Nanobody design against holo-[acyl-carrier-protein] synthase: what each change does at the interface

Target, holo-[acyl-carrier-protein] synthase from Deltaproteobacteria bacterium ADurb.BinA179 (possibly one domain of it): MIIGVGIDIVDAGRISALLNKHGERFQQRVFTREEILYCRRMRDPSLHFSARFAAKEAAAKALGTGFSKGIRFIDIEVSHTGGTPKILFHNRARRIADDLGVSTAHVSISHEHLMAVAIVILEKIP
Starting binder, a 112-residue nanobody: EVQLVESGGGLVQAGGSLRLSCVASGITDPNGYYAWYRQPPGNERDWVATIKKSITKYADSVKGRFTVSRDNAKNTLYLQMNSLEPEDTATYYCWDTTLNIWGQGTLVTVSS

Predicted structure:
Amino acid sequence: MIIGVGIDIVDAGRISALLNKHGERFQQRVFTREEILYCRRMRDPSLHFSARFAAKEAAAKALGTGFSKGIRFIDIEVSHTGGTPKILFHNRARRIADDLGVSTAHVSISHEHLMAVAIVILEKIP
Amino acid sequence: EVQLVESGGGLVQAGGSLRLSCVASGITDPNGYYAWYRQPPGNERDWVATIKKSITKYADSVKGRFTVSRDNAKNTLYLQMNSLEPEDTATYYCWDTTLNIWGQGTLVTVSS
């Protein structure tokens, strides 16, 4: 049963500006260590940071909260284990996901030139 | 470096109003999430309100009494607090959610 859907589109230029203006503080405040390590290995790290930012926003929308109720960007992690992106919820976001009965979180990410888009679907298995 | 400074706290009688301000120094994200939290004496920090552009959300305890707004030209976040009650007594903090940066807080005391 689908219990939440979120979609978000991010201007990669906005994320590049934040990376340039705030450097490692922005990275460490918004992304997990594993996300930073993954993105920094890529040919265009800024594009991959933008994709993760879009996925975090989409996931927060799918939870129905956005970044309210104490949820931080770092509490939603995009994992790339096994070659496909996956959503991991931590801390307050995990508690909210558990309260909603989320059993599976699906994410799909696409990006082109200056934009990244992500969709997140939350499922509850009966 | 972005710094957030709250002001406008003070002593007010129940039923009264206050307007809190949070001024950001440095370059901020106009599309970012900004929030107000409060910490009652001896308690943990509680979420009050969040704003992103024109979209706002409120804790149930303040809905209809408090209004969050932002003036991008002044780089300032506001919290208008009406119909104040003693339970609203707390240190109020502003928060840049994207950068995870907190202000130092402003004390609001509501007397009966």

The enzyme transfers a phosphopantetheine group from coenzyme A onto acyl carrier protein. The site discussed here has three kinds of surface. One is a basic helical stretch with Arg14, Lys21, His22, Arg25 and Arg29. The second is greasy, with Leu18, Phe26, Val30, Phe53, Phe67 and Phe73. The third is a glycine-rich loop, residues 64 to 72, whose backbone is open to hydrogen bonds. Asp8 and Glu57 add negative charge nearby.

All structures and outcomes here are computed, not measured: they are what a structure prediction model expects, and real binding may differ. Binder numbering simply counts along the chain, so it won't match the usual antibody schemes. The starting binder has no settled predicted placement on the target. Each design below is compared with the running best, which changes only when a design beats it.

1. This design changes two binder residues, Pro30→Phe in CDR1 and Thr98→Leu in CDR3. Neither old residue has a dependable contact to describe, because the starting pose is unsettled. Flagging Pro30→Phe with Thr98→Leu: probably looser than the running best, so the start stays. The new side chains have no reliable placement either, so the contacts can't explain the result or separate the two changes.

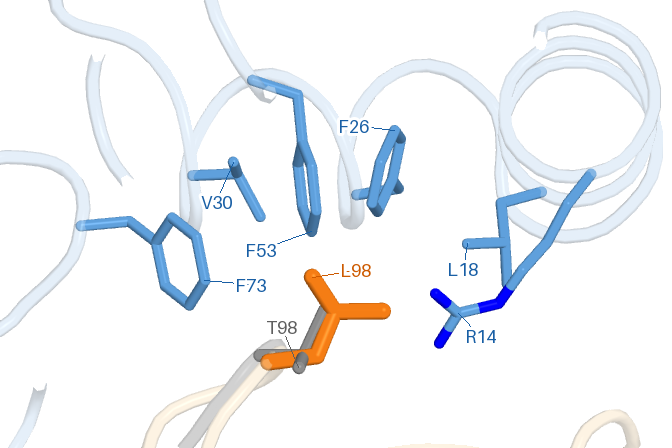
Close-up of the binder's Thr98→Leu, old side chain gray and new one orange, with target residues including Phe26, Phe53 and Phe73 in blue. These views use one predicted model apiece and draw its polar contacts as dashes; the discussion ignores those that don't recur across predictions.

2. The next change is Tyr33→Lys in CDR1, again from the start. Tyr33 has no trustworthy contact at this stage. The binder is altered by Tyr33→Lys, and its predicted grip on the target is thereby loosened; the start remains the running best. Lys33 has no settled position. A positive charge may suit this strongly basic surface poorly, but no modelled contact confirms that.

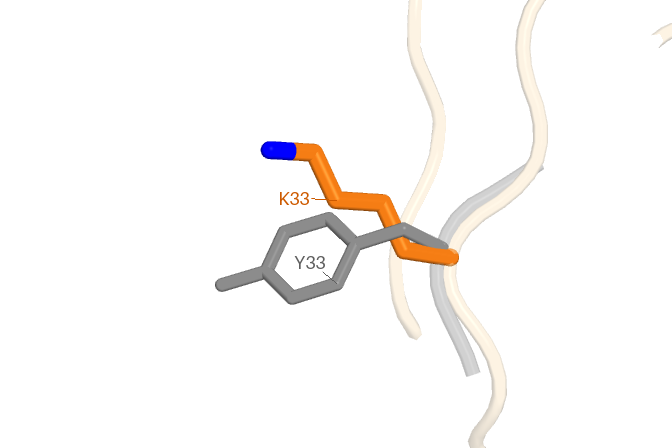
Close-up of the binder's Tyr33→Lys, with the old binder laid onto the new pose and no target residue close enough to be drawn.

3. Here Thr97→Ile is made in CDR3. Thr97 starts without a dependable contact. Annotation for the binder: Thr97→Ile is predicted to make it bind the target better, and this design becomes the running best. Ile97 now sits against the target's Phe67 and Phe73. A likely reason is that a greasy side chain suits two aromatic rings better than a small polar one.

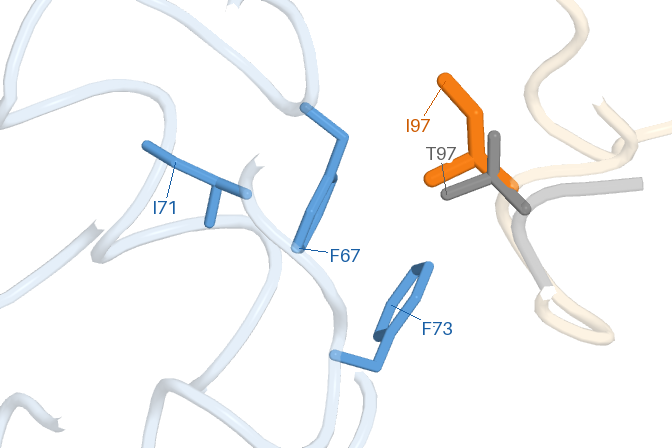
Close-up of the binder's Thr97→Ile beside target residues Phe67, Ile71 and Phe73.

4. Lys57→His, in CDR2, is tried on the Ile97 design. Lys57 makes only slight contact with the target's Gly64 and Thr65. The model suggests that Lys57→His leaves affinity for the target about where it was, so the change isn't carried forward. His57 grazes Ser68 instead, and the binder's Tyr37 loses a hydrogen bond to the backbone of target Lys69. One marginal contact has replaced another at this position.

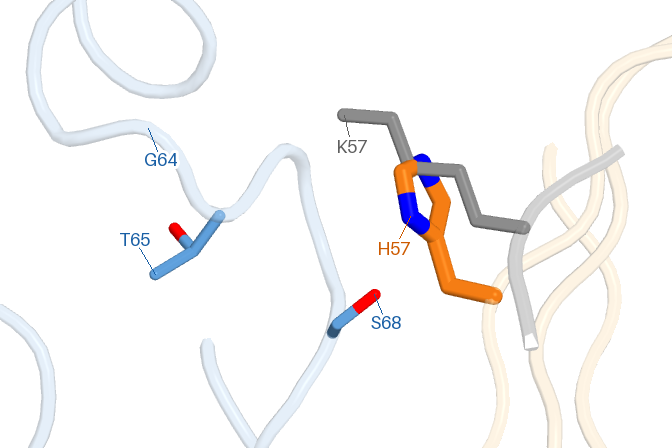
Close-up of the binder's Lys57→His near target residues Gly64, Thr65 and Ser68.

5. Two changes come together, Thr50→Tyr in CDR2 and Asn100→Asp in CDR3. Thr50 hydrogen-bonds to the target's Ser68, and Asn100 lies against Arg72. With the running best as the baseline, the pair raises predicted affinity for the target, and both changes are kept. Tyr50 now covers Gly66, Phe67 and Ser68 and hydrogen-bonds to the backbone of Phe67. Asp100 forms a salt bridge with Arg29, as its charge would favor. Elsewhere, Lys57 gains a hydrogen bond to the backbone of Gly64, while the binder's Glu1 loses its salt bridge with Arg25. The two changes can't be credited separately.

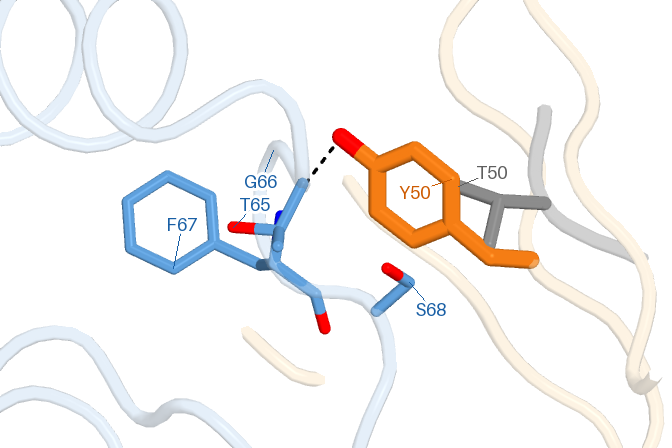
Close-up of the binder's Thr50→Tyr with target residues Thr65, Gly66, Phe67 and Ser68.

6. This design combines Asp29→Gly and Asn31→Tyr, both in CDR1. Asp29 holds the target's Arg14 in a salt bridge, and Asn31 touches the same arginine, with a hydrogen bond from its own backbone. Flagging Asp29→Gly with Asn31→Tyr: probably much looser than the running best, which stands. Neither new residue has a dependable placement. Losing the negative charge opposite Arg14 is a plausible contributor, though the pair can't be untangled.

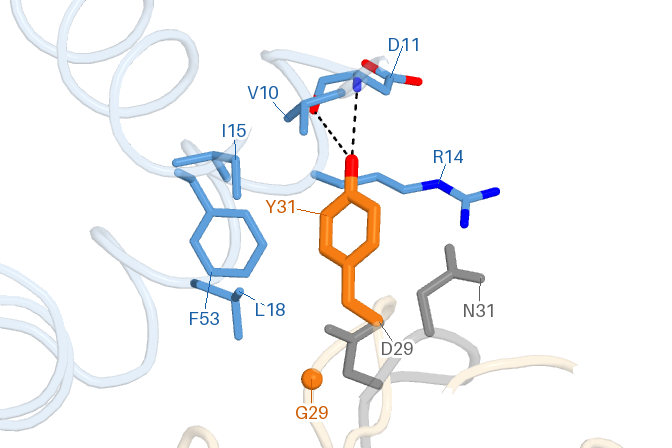
Close-up of the binder's Asn31→Tyr and Asp29→Gly, with target residues including Arg14, Leu18 and Phe53.

7. Lys57→His returns, now alongside Tyr50 and Asp100. Lys57 has become better engaged: it hydrogen-bonds to the backbone of target Gly64 and rests on Thr65 and Ser68. The binder is altered by Lys57→His, and its predicted grip on the target is thereby loosened, so Lys57 stays. His57 keeps only the Thr65 contact, although the binder's Lys52 gains a salt bridge with Glu57. The shorter side chain probably gives up more here than it did before.

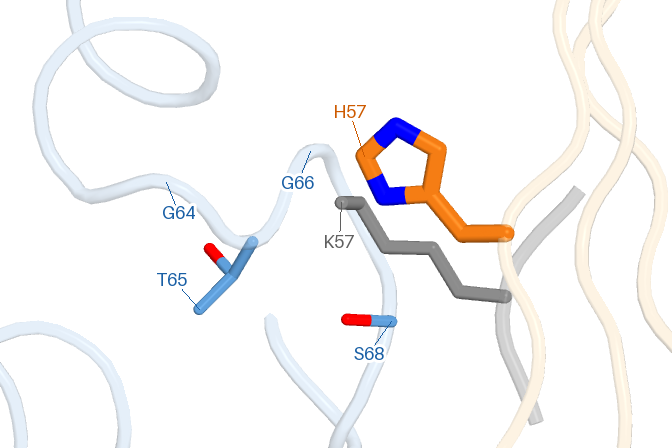
Close-up of the binder's Lys57→His with target residues Gly64, Thr65, Gly66 and Ser68.

8. Asn31→Trp is a single change in CDR1. Asn31 lies against the target's Arg14 and hydrogen-bonds to it through its backbone. Annotation for the binder: Asn31→Trp is expected to make it bind the target worse, and the running best is unchanged. Trp31 keeps both Arg14 contacts, but Tyr50 loses Gly66 and Lys57 loses Ser68. The large ring may disturb its surroundings, since nothing is lost at position 31 itself.

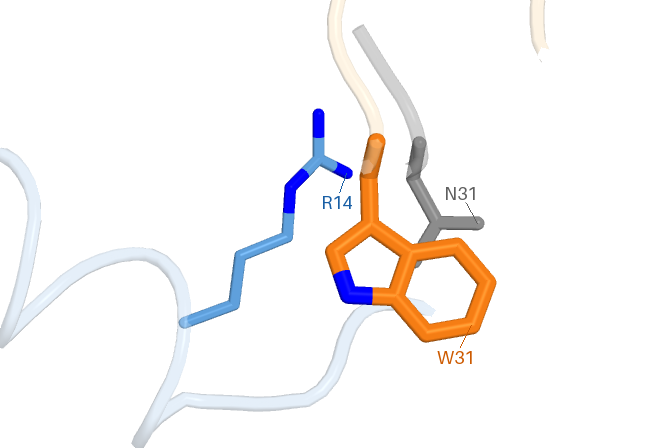
Close-up of the binder's Asn31→Trp beside target Arg14.

9. Tyr50→Trp tests a bigger aromatic in CDR2. Tyr50 covers the target's Gly66, Phe67 and Ser68 and hydrogen-bonds to the backbone of Phe67. The model suggests that Tyr50→Trp leaves affinity for the target far lower than before, so Tyr50 stays. Trp50 keeps only Ser68. Lys57 lets go of Thr65 and Ser68, and Leu99 loses its backbone hydrogen bond to Arg25. Trp is probably too bulky for this spot.

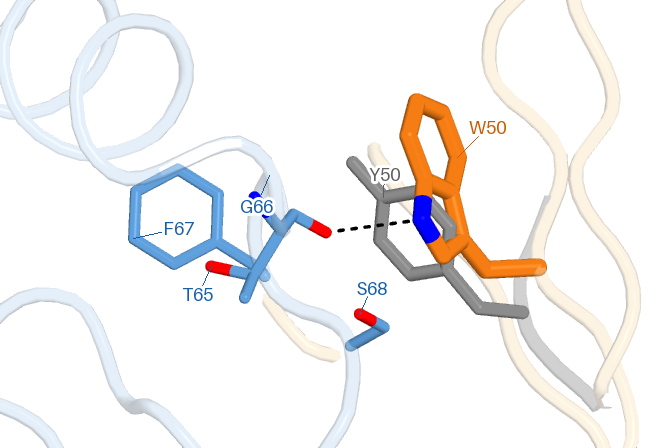
Close-up of the binder's Tyr50→Trp with target residues Thr65, Gly66, Phe67 and Ser68.

10. Ile27→His is made in CDR1. Ile27 rests on the target's Lys21. With the running best as the baseline, Ile27→His raises predicted affinity for the target, and His27 is carried forward. It still lies against Lys21 and now hydrogen-bonds to it as well. A polar ring probably suits a lysine neighbor better than a purely greasy side chain.

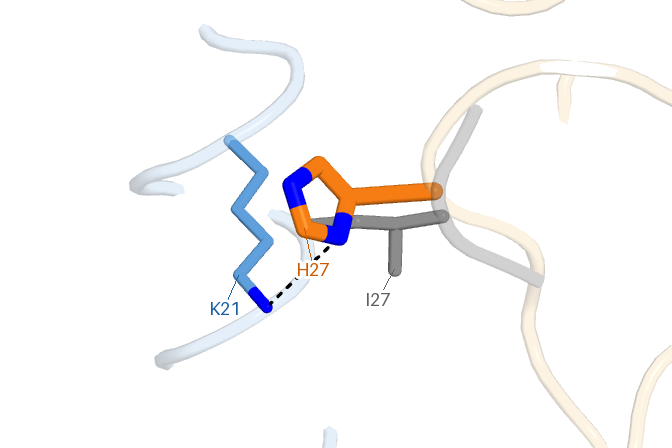
Close-up of the binder's Ile27→His next to target Lys21.

11. Asn31→Gln and Lys57→His are made together on the His27 design. Asn31 has a backbone hydrogen bond to the target's Arg14; Lys57 hydrogen-bonds to the backbone of Gly64 and touches Thr65 and Ser68. Flagging Asn31→Gln with Lys57→His: probably looser than the running best, and neither is kept. Gln31 adds side-chain contact with Arg14, but His57 only skims the loop, and Tyr50 loses its hydrogen bond to the backbone of Phe67. Weaker hold on the loop may be the cost.

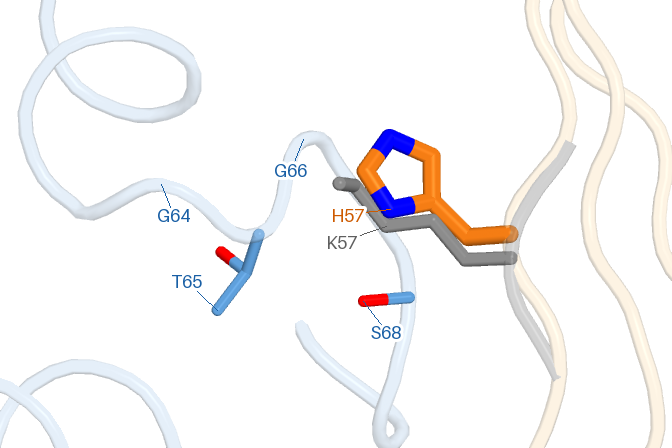
Close-up of the binder's Lys57→His with target residues Gly64, Thr65, Gly66 and Ser68.

12. Three changes arrive at once: Asp29→Leu, Tyr33→Ile and Tyr50→Met. Asp29 has its salt bridge with the target's Arg14 and touches Leu18. Tyr33 hydrogen-bonds to Glu57 and lies against Phe67 and Phe73. Tyr50 covers Gly66, Phe67 and Ser68. The binder is altered by all three, and its predicted grip on the target is thereby loosened severely; none is kept. No new residue has a reliable placement. Swapping charged and polar groups for greasy ones probably hurts, but the share of each is unknown.

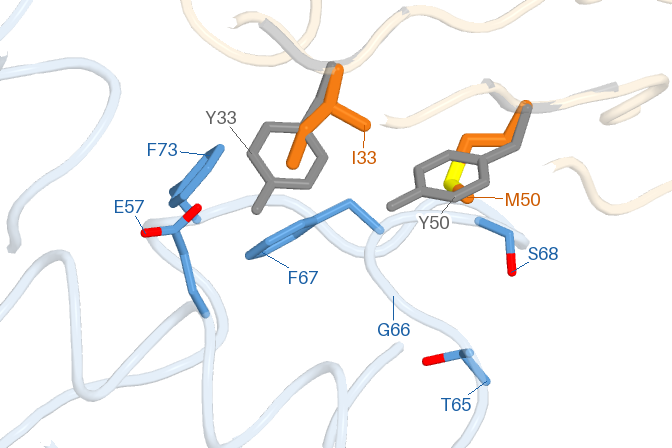
Close-up of the binder's Tyr50→Met and Tyr33→Ile, with the variant laid onto the earlier design's pose and target residues including Glu57, Phe67 and Phe73.

13. Asn31→Gln is now tried alone. Asn31 offers the target's Arg14 a backbone hydrogen bond. Annotation for the binder: Asn31→Gln is predicted to make it bind the target worse, so Asn31 stays. Gln31 keeps that hydrogen bond and even adds side-chain contact with Arg14. The listed contacts therefore don't explain the drop.

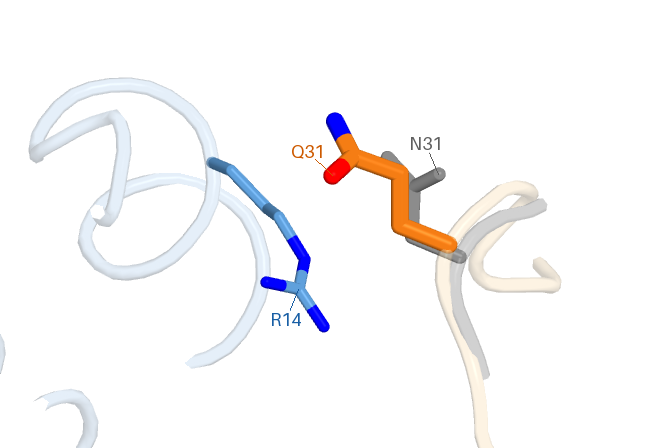
Close-up of the binder's Asn31→Gln beside target Arg14.

14. Tyr50→Leu removes the aromatic ring in CDR2. Tyr50 still covers the target's Gly66, Phe67 and Ser68, with its hydrogen bond to the backbone of Phe67. The model suggests that Tyr50→Leu leaves affinity for the target lower than before, and Tyr50 is retained. Leu50 touches Phe67 and Ser68 only, and Lys57 loses Thr65 and Ser68. Leucine is smaller and can't hydrogen-bond through its side chain, which probably matters here.

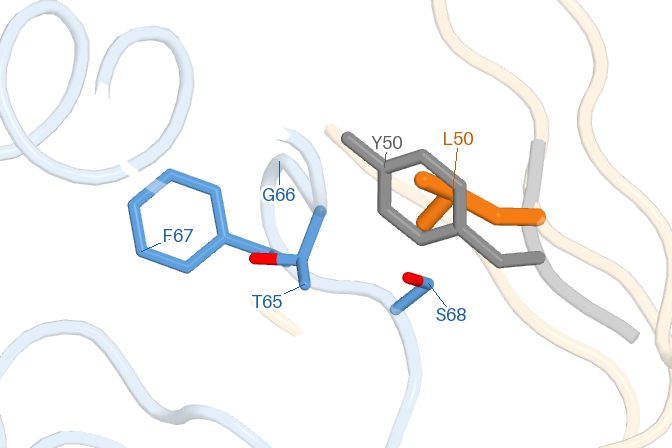
Close-up of the binder's Tyr50→Leu with target residues Thr65, Gly66, Phe67 and Ser68.

15. Lys57→His is tested alone on the His27 design. Lys57 hydrogen-bonds to the backbone of target Gly64 and rests on Thr65 and Ser68. With the running best as the baseline, Lys57→His lowers predicted affinity for the target, and Lys57 stays. His57 keeps Thr65 and Ser68 but not the hydrogen bond, whose loss is the likeliest reason.

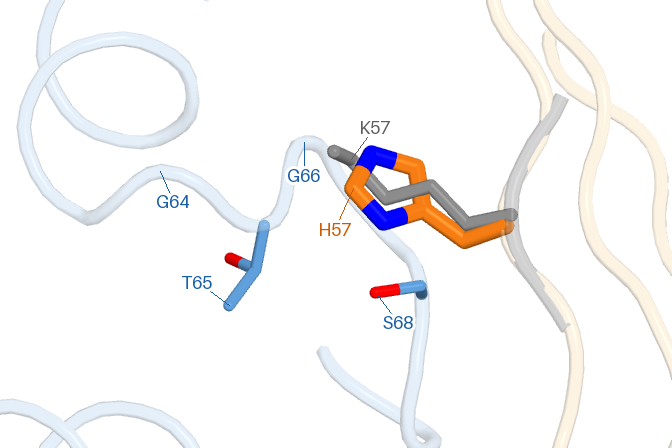
Close-up of the binder's Lys57→His near target residues Gly64, Thr65, Gly66 and Ser68.

16. This design joins Asn31→Gln and Lys57→His with Tyr33→Gly. Asn31 and Lys57 have the contacts just described, and Tyr33 hydrogen-bonds to the target's Glu57 and lies against Phe67 and Phe73. Flagging the three together: probably tighter than the running best, so all three are carried forward. Gln31 rests on Arg14, His57 hydrogen-bonds to the backbone of Thr65, and Lys52 gains a salt bridge with Asp8. Gly33 has no steady contact. The same design without Tyr33→Gly came out worse, so glycine makes the difference in this setting. The contacts lost with Tyr33 don't show why; relief of crowding or a more flexible loop is only a guess.

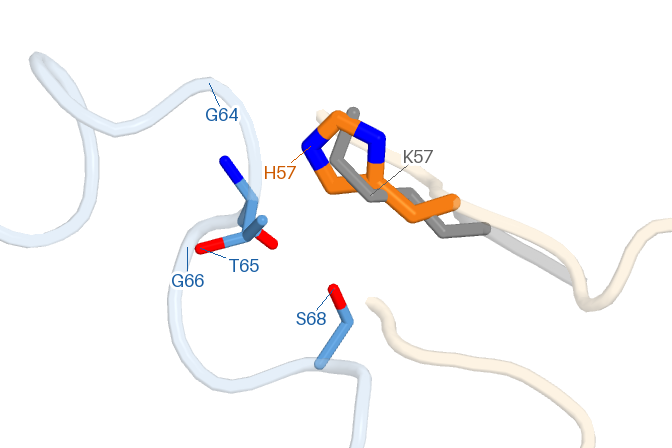
Close-up of the binder's Lys57→His with target residues Gly64, Thr65, Gly66 and Ser68.

17. Ile101→Tyr is a single change in CDR3. Ile101 rests on the target's Arg25. The binder is altered by Ile101→Tyr, and its predicted grip on the target is thereby tightened, making this the running best. Tyr101 keeps the contact with Arg25 and adds a hydrogen bond to it. An aromatic ring with a polar hydroxyl probably suits an arginine better than an aliphatic chain.

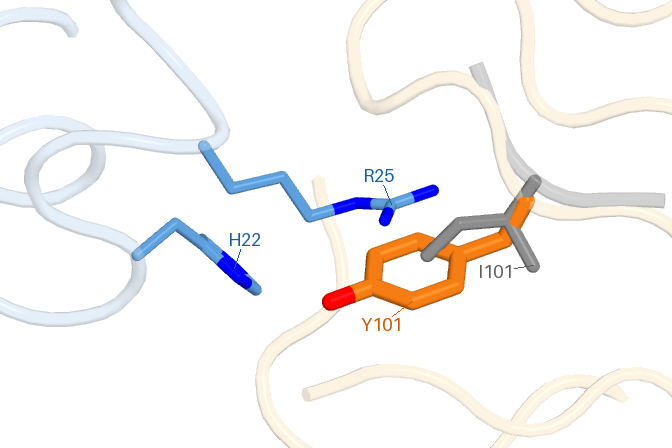
Close-up of the binder's Ile101→Tyr with target residues His22 and Arg25.

18. Three changes are combined: Gly32→Thr, Thr98→Asn and Tyr101→Phe. Gly32 just brushes the target's Arg14, Thr98 sits against Phe26 and Phe53, and Tyr101 holds Arg25. Annotation for the binder: together they are expected to make it bind the target far worse, and none is kept. All three new residues lack a dependable placement. Phe101 can't make tyrosine's hydrogen bond, and Asn98 is more polar beside two phenylalanines; either could contribute, but the design doesn't separate them.

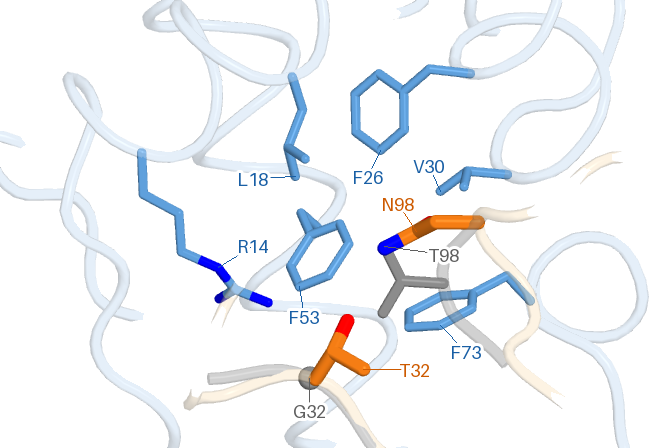
Close-up of the binder's Thr98→Asn and Gly32→Thr, with the variant laid onto the earlier design's pose and target residues including Arg14, Phe26 and Phe53.

The overall best is the design that ends with Ile101→Tyr. It carries His27, Gln31, Gly33, Tyr50, His57, Ile97, Asp100 and Tyr101, is predicted to bind far better than the start, and has a confident modelled pose.

Final binder: EVQLVESGGGLVQAGGSLRLSCVASGHTDPQGGYAWYRQPPGNERDWVAYIKKSITHYADSVKGRFTVSRDNAKNTLYLQMNSLEPEDTATYYCWDITLDYWGQGTLVTVSS

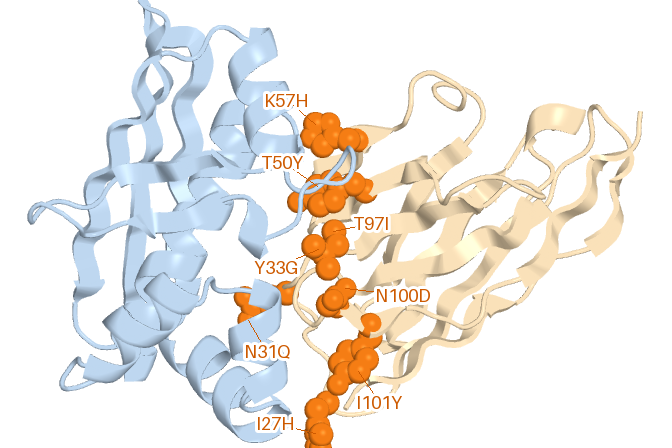
The whole final complex, with the target pale blue, the binder pale orange, and the side chains that differ from the start as orange spheres.

So what does this target want from a binder? The predictions favor acids facing its arginines: Asp29 pairs with Arg14, and Asp100 with Arg29 and Arg72. Both designs that removed Asp29 fell badly, though each carried other changes, and Asp100 arrived together with Tyr50. The rest of the basic patch favors polar rings, with His27 on Lys21 and Tyr101 on Arg25.

Against the greasy part, the predictions favor a compact hydrophobic residue at 97, where Ile97 meets Phe67 and Phe73. Thr98 fits against Phe26 and Phe53; both replacements tried there did worse, but always in company.

On the glycine-rich loop, position 50 favors tyrosine: Trp and Leu each did worse alone, and Met failed within a group. Position 57 needs a side chain that hydrogen-bonds to the loop backbone. Lysine does this in one setting, and histidine pays off only alongside Gln31 and Gly33. That is the wider lesson: a change that fails alone can succeed once its neighbors change, so it is worth retesting. Lys52, near Asp8 and Glu57, is well placed for salt bridges, though it was never varied.

What to avoid, on these predictions, is stripping the acid from position 29, putting an oversized ring at 50 or 31, or changing several contact residues at once, which can lose the pose without showing which change was to blame.